# Substitutions in a minibinder against a Flavobacteriaceae Rieske domain-containing protein

## The starting design

The starting design was a 94-residue helical minibinder that rested its second and third helices against the target, a Rieske domain-containing protein from Flavobacteriaceae. All structures and binding outcomes described here were predicted computationally, and none was measured.

Target sequence: MKKYMKNSIFLLQIFLILSCSSDDRSDNNQFLPPSSINYQINLNLPQFNPLKFPGNHLIDRTENGSIKGIIIYNIDDSQYSAFELSDPNHSPNDCSTQTVEGITSTCECDDGNSYNIVTGQQTSGEGQFGLRRYNIRRDGNTLFITN

Starting design: DEEEFIRIFEELKRQFRELIERLRKRGHERYAEEFEQRKQEYTALFKVLIYEYRKAKKEGDEKEIERLEKEIEKLFKQMEKLIKAVELALKILQ

Folding the sequences together gives this model.
């Protein structure tokens, strides 16, 4: 009995960790409403020019179908990350936006939540969710962001 | 040093690929896809860290070099933990 319960609990924890670490489906987060993204960025516009260069991020708060905006990071020449700006670990409110320093985003609420903007994984705080990921690809001077 | 970090990362990445294939052979396609996603995330993070490491070395910024070495080692430990967890799960599941 004890031996089987210990092994079953361990196996369950591994599967839960693997399942919970994938946050690509926005519908599984009880805190965040659905977002619908089909959005294009023209990298030749001055406001988006920083996204041409690796190591830069941009927070895009335009009306694009996100909840509070999109955190966009240029990883290398053709690879990007894109994440929802709203803190995934509580319902959207006035403070639940992110500020970014280096590759770390921090929720502006007094809750200690912070995240890696390359991986979306929580780096500080006691939440269940990583940042909501959006698909992003570059084709020429256009970024395509979808979900 | 940089070459050593790249060698270690490439070995950890090879172990991820092997585990993903073992998960697929056992019919655990959903978990294989999630592990593939984690591998891609760690690969992207390593690219960022190694780029910053090269830059810090070039500039002689010793505080930044030390910080980045710790971040790279932390990444390797995270990858090793996940590899070990999946290896154990595969043994228990058959």
């Amino acid at each position: 009995m004890k031996k089987y319960m210990k092994n079953s609990i361990f196996l369950l924890q591994i599967f839960l960790i693997l399942s919970c670490s994938s946050d690509d489906r926005s519908d599984n987060n009880q805190f965040l409403p659905p977002s619908s993204i089909n959005y294009q960025i023209n990298l030749n516009l001055p406001q988006f020019n920083p996204l041409k260069f690796p190591g830069n991020h941009l927070i895009d708060r335009t009306e694009n179908g996100s909840i509070k905006g999109i955190i966009i990071y240029n990883i290398d020449d053709s690879q990007y990350s894109a994440f929802e700006l709203s803190d995934p670990n509580h319902s959207p409110n006035d403070c639940s936006t992110q500020t970014v320093e280096g590759i770390t985003s921090t929720c502006e609420c007094d809750d200690g939540n912070s995240y890696n903007i390359v991986t979306g994984q929580q780096t500080s705080g006691e939440g269940q969710f990583g940042l909501r990921r959006y698909n992003i690809r570059r084709d020429g001077n256009t970024l395509f962001i979808t979900n | 040093d940089e070459e050593e970090f790249i060698r270690i990362f490439e070995e950890l990445k090879r172990q991820f690929r092997e585990l993903i294939e073992r998960l697929r052979k056992r019919g655990h396609e959903r978990y294989a896809e999630e592990f593939e996603q984690r591998k891609q995330e760690y690969t992207a993070l390593f690219k960022v860290l190694i780029y910053e490491y090269r830059k810090a070395k070039k500039e002689g910024d010793e505080k930044e070099i030390e910080r980045l070495e710790k971040e790279i080692e932390k990444l390797f430990k995270q990858m090793e933990k996940l590899i070990k967890a999946v290896e154990l799960a595969l043994k228990i599941l058959q």

Midway along helix 2, binder Glu41 formed a salt bridge with target Arg133, while binder Ala44 and Leu45 lay against target Ile75 and Thr119, respectively. Binder Lys47 paired with target Asp76 and hydrogen-bonded to target Gln79. The target's largely hydrophobic N-terminal segment met binder Tyr31 and Arg38 from helix 2, along with Leu82, Leu88, Ala89, Ile92 and Leu93 from helix 3. Each variant was made from, and compared with, the best design so far.

## Helix 2 and the loop preceding it

Changing binder Glu41 to Asp produced much tighter predicted binding. The shorter side chain kept the salt bridge to target Arg133 and the packing against Thr119, although it lost a hydrogen bond to target Gln121 and sat near the like charge of target Asp23. Elsewhere, binder Tyr31 gained contacts with target Leu11 and Ile14, and binder Glu34 with target Leu18, while binder Leu88 and Leu93 left target Phe10 and Leu11. Making the same salt bridge with a shorter reach may have let helix 2 settle more favorably. Asp41 was carried forward.

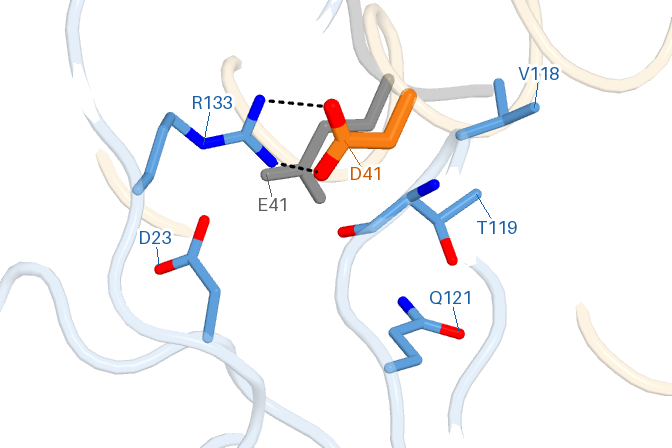
Binder Glu41 to Asp, with the old side chain in gray, the new one in orange, and target Asp23, Val118, Thr119, Gln121 and Arg133 in blue. Only one of the repeated predictions is pictured each time, with dashes for its possible hydrogen bonds; some don't hold up in repeat predictions, and the text doesn't count them.

Binder Glu34 to Gln, earlier in helix 2, was roughly neutral for predicted binding. The amide rested against target Leu18 as the acid had, suggesting that this contact did not depend on charge. Glu34 was retained.

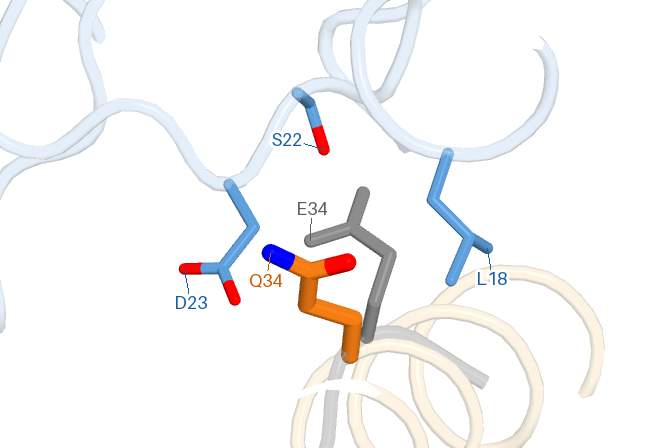
Binder Glu34 to Gln, with target Leu18, Ser22 and Asp23.

Carrying Tyr31 to Phe in helix 2, the binder was predicted to attach about as firmly as before. Tyrosine had hydrogen-bonded to the backbone of target Leu11 and packed against Leu11, Ile14, Phe15 and Leu18. Phenylalanine, which lacks the hydroxyl, kept only Phe15, and binder Glu34 also parted from target Leu18. The lost contacts apparently contributed little, but the substitution offered no advantage and was not kept.

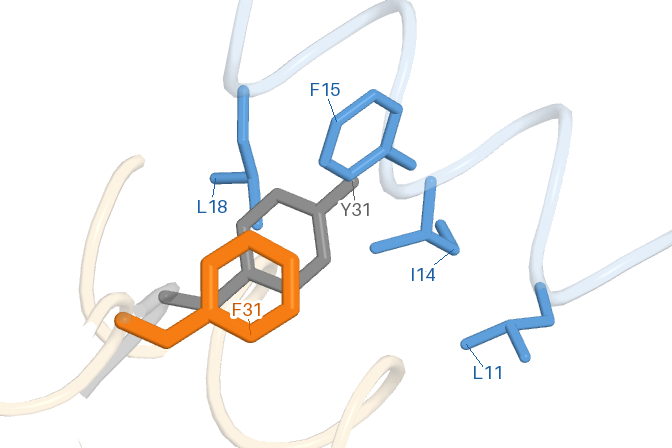
Binder Tyr31 to Phe, with target Leu11, Ile14, Phe15 and Leu18.

With Glu34 to Ser swapped in, the binder ended up with much the same modelled affinity as the best design so far. The small serine only grazed target Leu18, where glutamate had packed, so side-chain length seemed to matter here no more than charge. Glu34 again stayed.

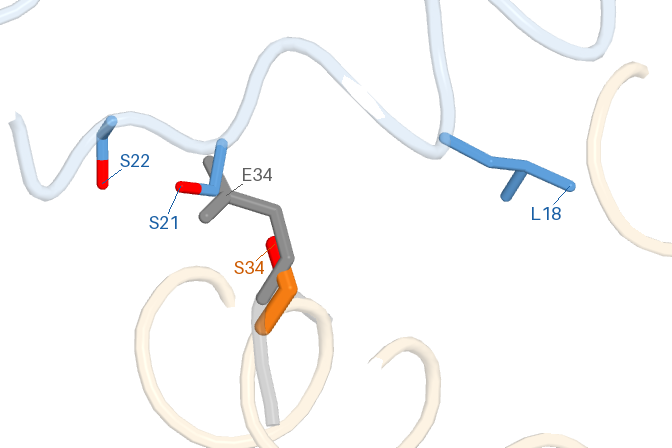
Binder Glu34 to Ser, with target Leu18, Ser21 and Ser22.

According to the structural model, binder Tyr42 to Leu together with Leu45 to Ile greatly decreased binding. In the middle of helix 2, Tyr42 had lightly touched target Gln121, and Leu45 had packed against target Thr119. The variant could not be placed reliably on the target, leaving no new contacts to interpret. Loss of the aromatic ring or introduction of a β-branched side chain could have disturbed the fit, but the two effects were not separated. Neither substitution was kept.

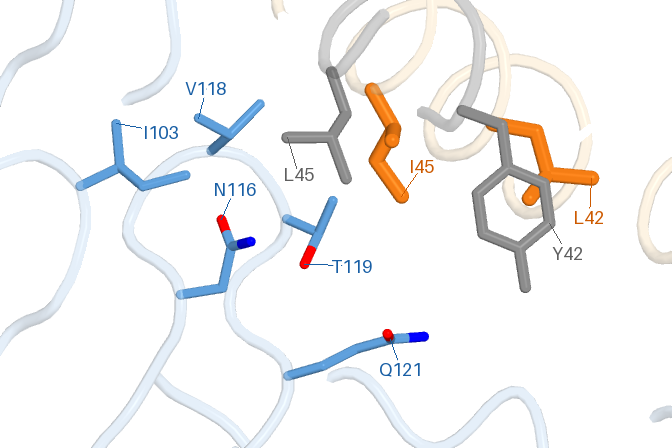
Binder Tyr42 to Leu and Leu45 to Ile, with target Ile103, Asn116, Val118, Thr119 and Gln121.

For the variant with binder His28 to Trp, in the loop before helix 2, computed affinity was similar to that of the best design so far. Histidine had leaned on target Phe10, whereas the larger indole lay against Leu11, and binder Leu93 lost a contact with target Asn7. Exchanging one hydrophobic neighbor for another appeared to be an even trade, and His28 remained.

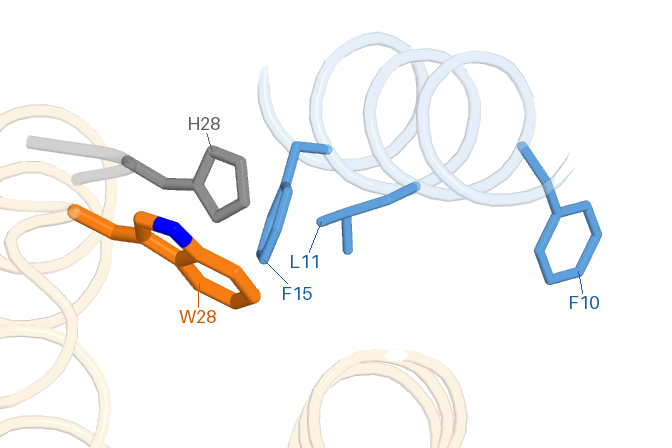
Binder His28 to Trp, with target Phe10, Leu11 and Phe15.

## The C-terminal half of helix 2 and other helical positions

Changing binder Tyr51 to Arg produced tighter predicted binding. The tyrosine, on helix 2, had made no consistent contact with the target. Arginine packed against target Pro54 and hydrogen-bonded to Tyr73 and the backbone of Ile75, both in the target's strands. Its long, flexible chain and hydrogen-donating tip probably reached partners unavailable to the rigid ring. The gain came despite the loss of binder Tyr31's hydrogen bond to target Leu11 and binder Glu34's contact with target Leu18. Arg51 was carried forward alongside Asp41.

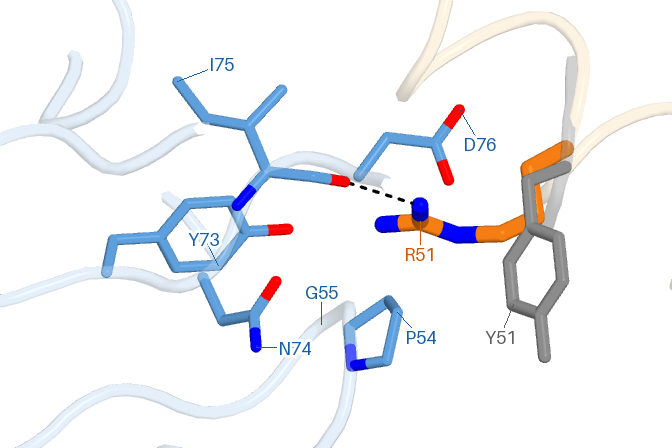
Binder Tyr51 to Arg, with target Pro54, Gly55, Tyr73, Asn74, Ile75 and Asp76.

Binder Lys57 to Glu, near the end of helix 2, was essentially neutral for modelled binding. Neither side chain engaged the target steadily, which probably explained why a full charge reversal was tolerated. Lys57 was retained.

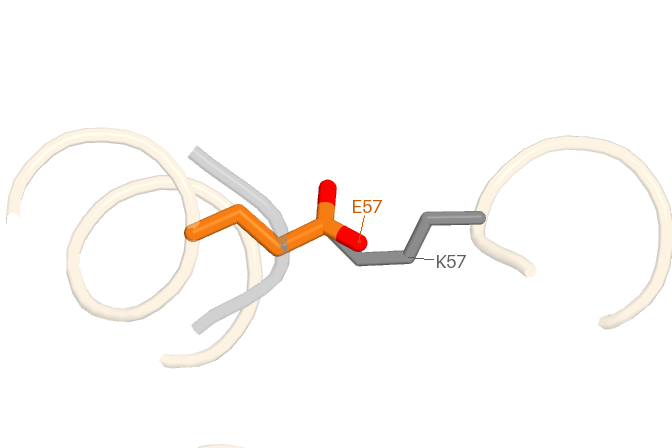
Binder Lys57 to Glu, with no target residue near enough to be drawn.

Carrying Glu33 to Asp in helix 2, the binder was expected to hold the target with about equal firmness. Neither acid made a lasting target contact. Neighboring binder Glu34 regained its packing against target Leu18, again without evident effect, and the substitution was not adopted.

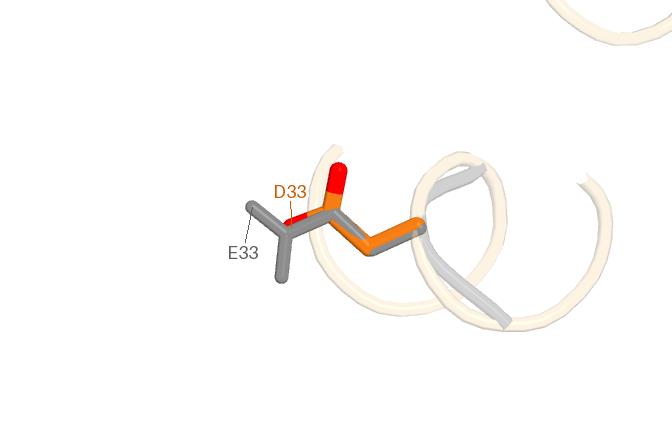
Binder Glu33 to Asp, with the old binder laid onto the new pose and no target residue close enough to be drawn.

With Phe16 to Ala and Leu49 to Tyr swapped in together, the design ended up a stronger predicted binder. Binder position 16, in helix 1, had no steady target contact before or after. On helix 2, Leu49 had likewise made none, whereas Tyr49 brushed target Ile103 and Asn116. Nearby, binder Tyr42 gained packing against target Gln121, and binder Leu45 against target Val118. The benefit may have come from closer seating of helix 2 on these loop residues, though it could not be assigned to either substitution alone. Both were carried forward.

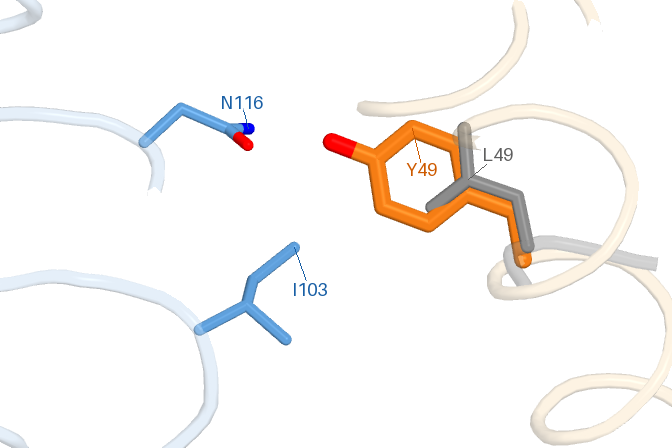
Binder Leu49 to Tyr, with target Ile103 and Asn116.

## The center of the interface and the helix 3 flank

In the structural model, binder Arg38 to Phe combined with Leu45 to Phe sharply decreased binding. Arg38 had only skimmed target Ile17 and Gln121, and Phe38 made similarly faint contact with Ile17 and Leu18. At binder position 45, leucine's packing against target Val118 and Thr119 gave way to phenylalanine's against Ile103 and Asn116, and the binder shifted on the target. One or both rings may have been incompatible with the earlier placement of helix 2. The pair was discarded.

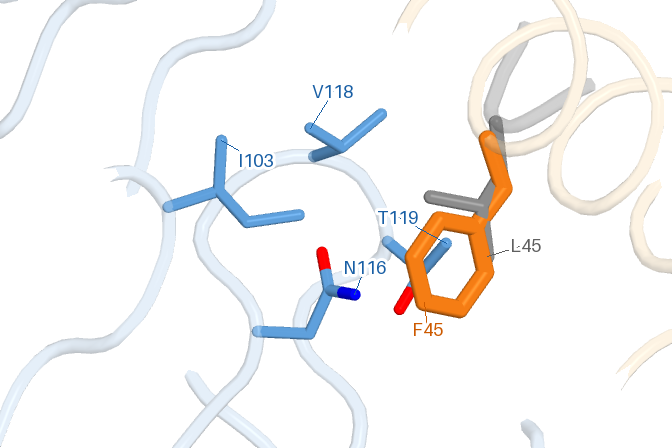
Binder Leu45 to Phe, with target Ile103, Asn116, Val118 and Thr119.

For the variant with binder Asp41 to Leu, computed affinity was far lower than that of the best design so far. Leucine still lay against target Thr119 but could not form the salt bridge with Arg133. Binder Gln37 and Tyr42 also lost their packing against target Arg133 and Gln121, respectively, and new contacts from binder Val48 and Tyr49 to target Ile103 did not compensate. Because leucine and aspartate have similar branched shapes, the result suggested a need for a polar partner opposite the arginine. Asp41 was retained.

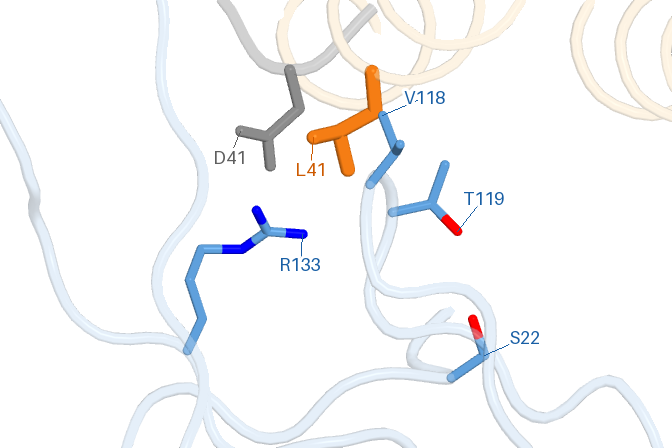
Binder Asp41 to Leu, with target Ser22, Val118, Thr119 and Arg133.

Changing binder Leu88 to Asn, in helix 3, left predicted binding essentially unaltered. Leu88 had touched target Phe10 in the starting design but had no persistent target contact by this stage, and asparagine made none either. The interface therefore seemed not to need a hydrophobic residue here. The substitution was not carried forward.

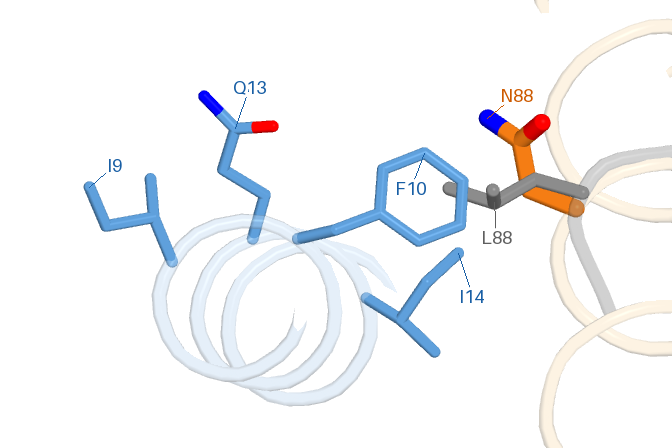
Binder Leu88 to Asn, with target Ile9, Phe10, Gln13 and Ile14.

Binder Val48 to Met, in helix 2, was strongly unfavorable for modelled binding. Valine had packed against target Tyr73, whereas methionine lay against Ile103 instead. Farther away, binder Ile92 gained a contact with target Ile14. The compact valine may have fitted beside the aromatic ring in a way the longer side chain could not, even though both are hydrophobic. Val48 stayed.

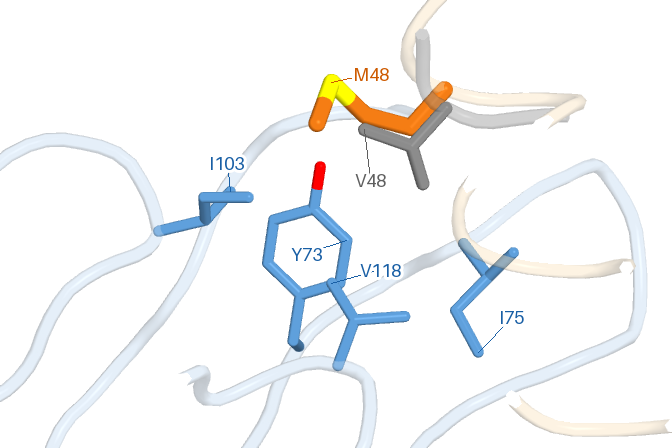
Binder Val48 to Met, with target Tyr73, Ile75, Ile103 and Val118.

Carrying Asp41 to Asn, the binder was predicted to attach less firmly. Asparagine kept the packing against target Thr119 and added a hydrogen bond to its backbone, but the salt bridge to target Arg133 became a hydrogen bond. Binder Val48 gained contact with target Val118, while binder Gln37 and Tyr42 lost their packing against target Arg133 and Gln121. The penalty was smaller than with leucine, consistent with a neutral amide replacing only part of what the carboxylate supplied. Asp41 was kept.

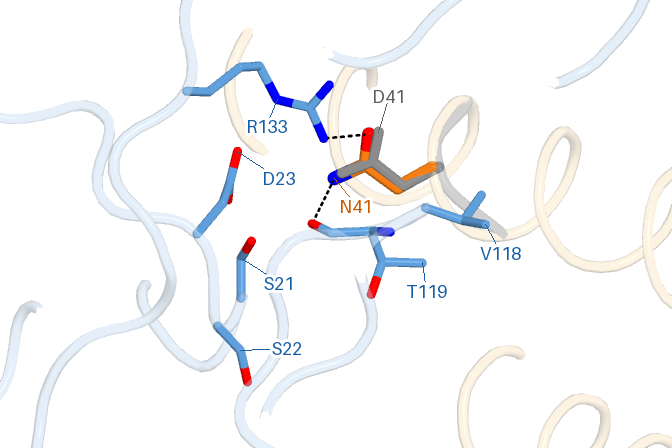
Binder Asp41 to Asn, with target Ser21, Ser22, Asp23, Val118, Thr119 and Arg133.

## The interface as a whole

The best design overall combined Phe16 to Ala, Glu41 to Asp, Leu49 to Tyr and Tyr51 to Arg. It was predicted to bind far better than the starting design, and its interface was modelled with confidence.

Final design: DEEEFIRIFEELKRQARELIERLRKRGHERYAEEFEQRKQDYTALFKVYIREYRKAKKEGDEKEIERLEKEIEKLFKQMEKLIKAVELALKILQ

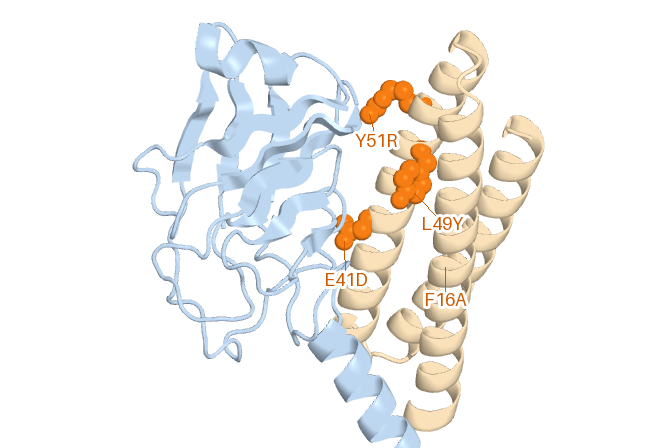
The whole final complex, with the target in pale blue, the binder in pale orange and the side chains that differ from the start as orange spheres.

The predictions favored a binder that laid helix 2 across the target's loops and strands. The clearest preference was for a short, negatively charged side chain at binder position 41, opposite target Arg133, where Asp outperformed Glu, Asn and Leu. Also favored were a long hydrogen-bond donor, Arg, at position 51, reaching target Tyr73 and Ile75, and a compact hydrophobic residue, Val, at position 48. Leu45 against target Val118 and Thr119, Tyr42 against target Gln121, and the combination of Ala16 with Tyr49 were supported only by paired substitutions. Binder Gln37, Ala44, Lys47, Gln78 and Ile92 also contacted the target in the final model but were never varied.

The predictions argued against removing the charge or lengthening the side chain at binder position 41, placing methionine at 48, and making either of the paired changes that replaced Leu45. The substitutions tried at binder positions 28, 31, 33, 34, 57 and 88 made little difference, suggesting that predicted binding depended less on the target's hydrophobic N-terminal segment than on the size and charge of binder side chains from position 41 to 51.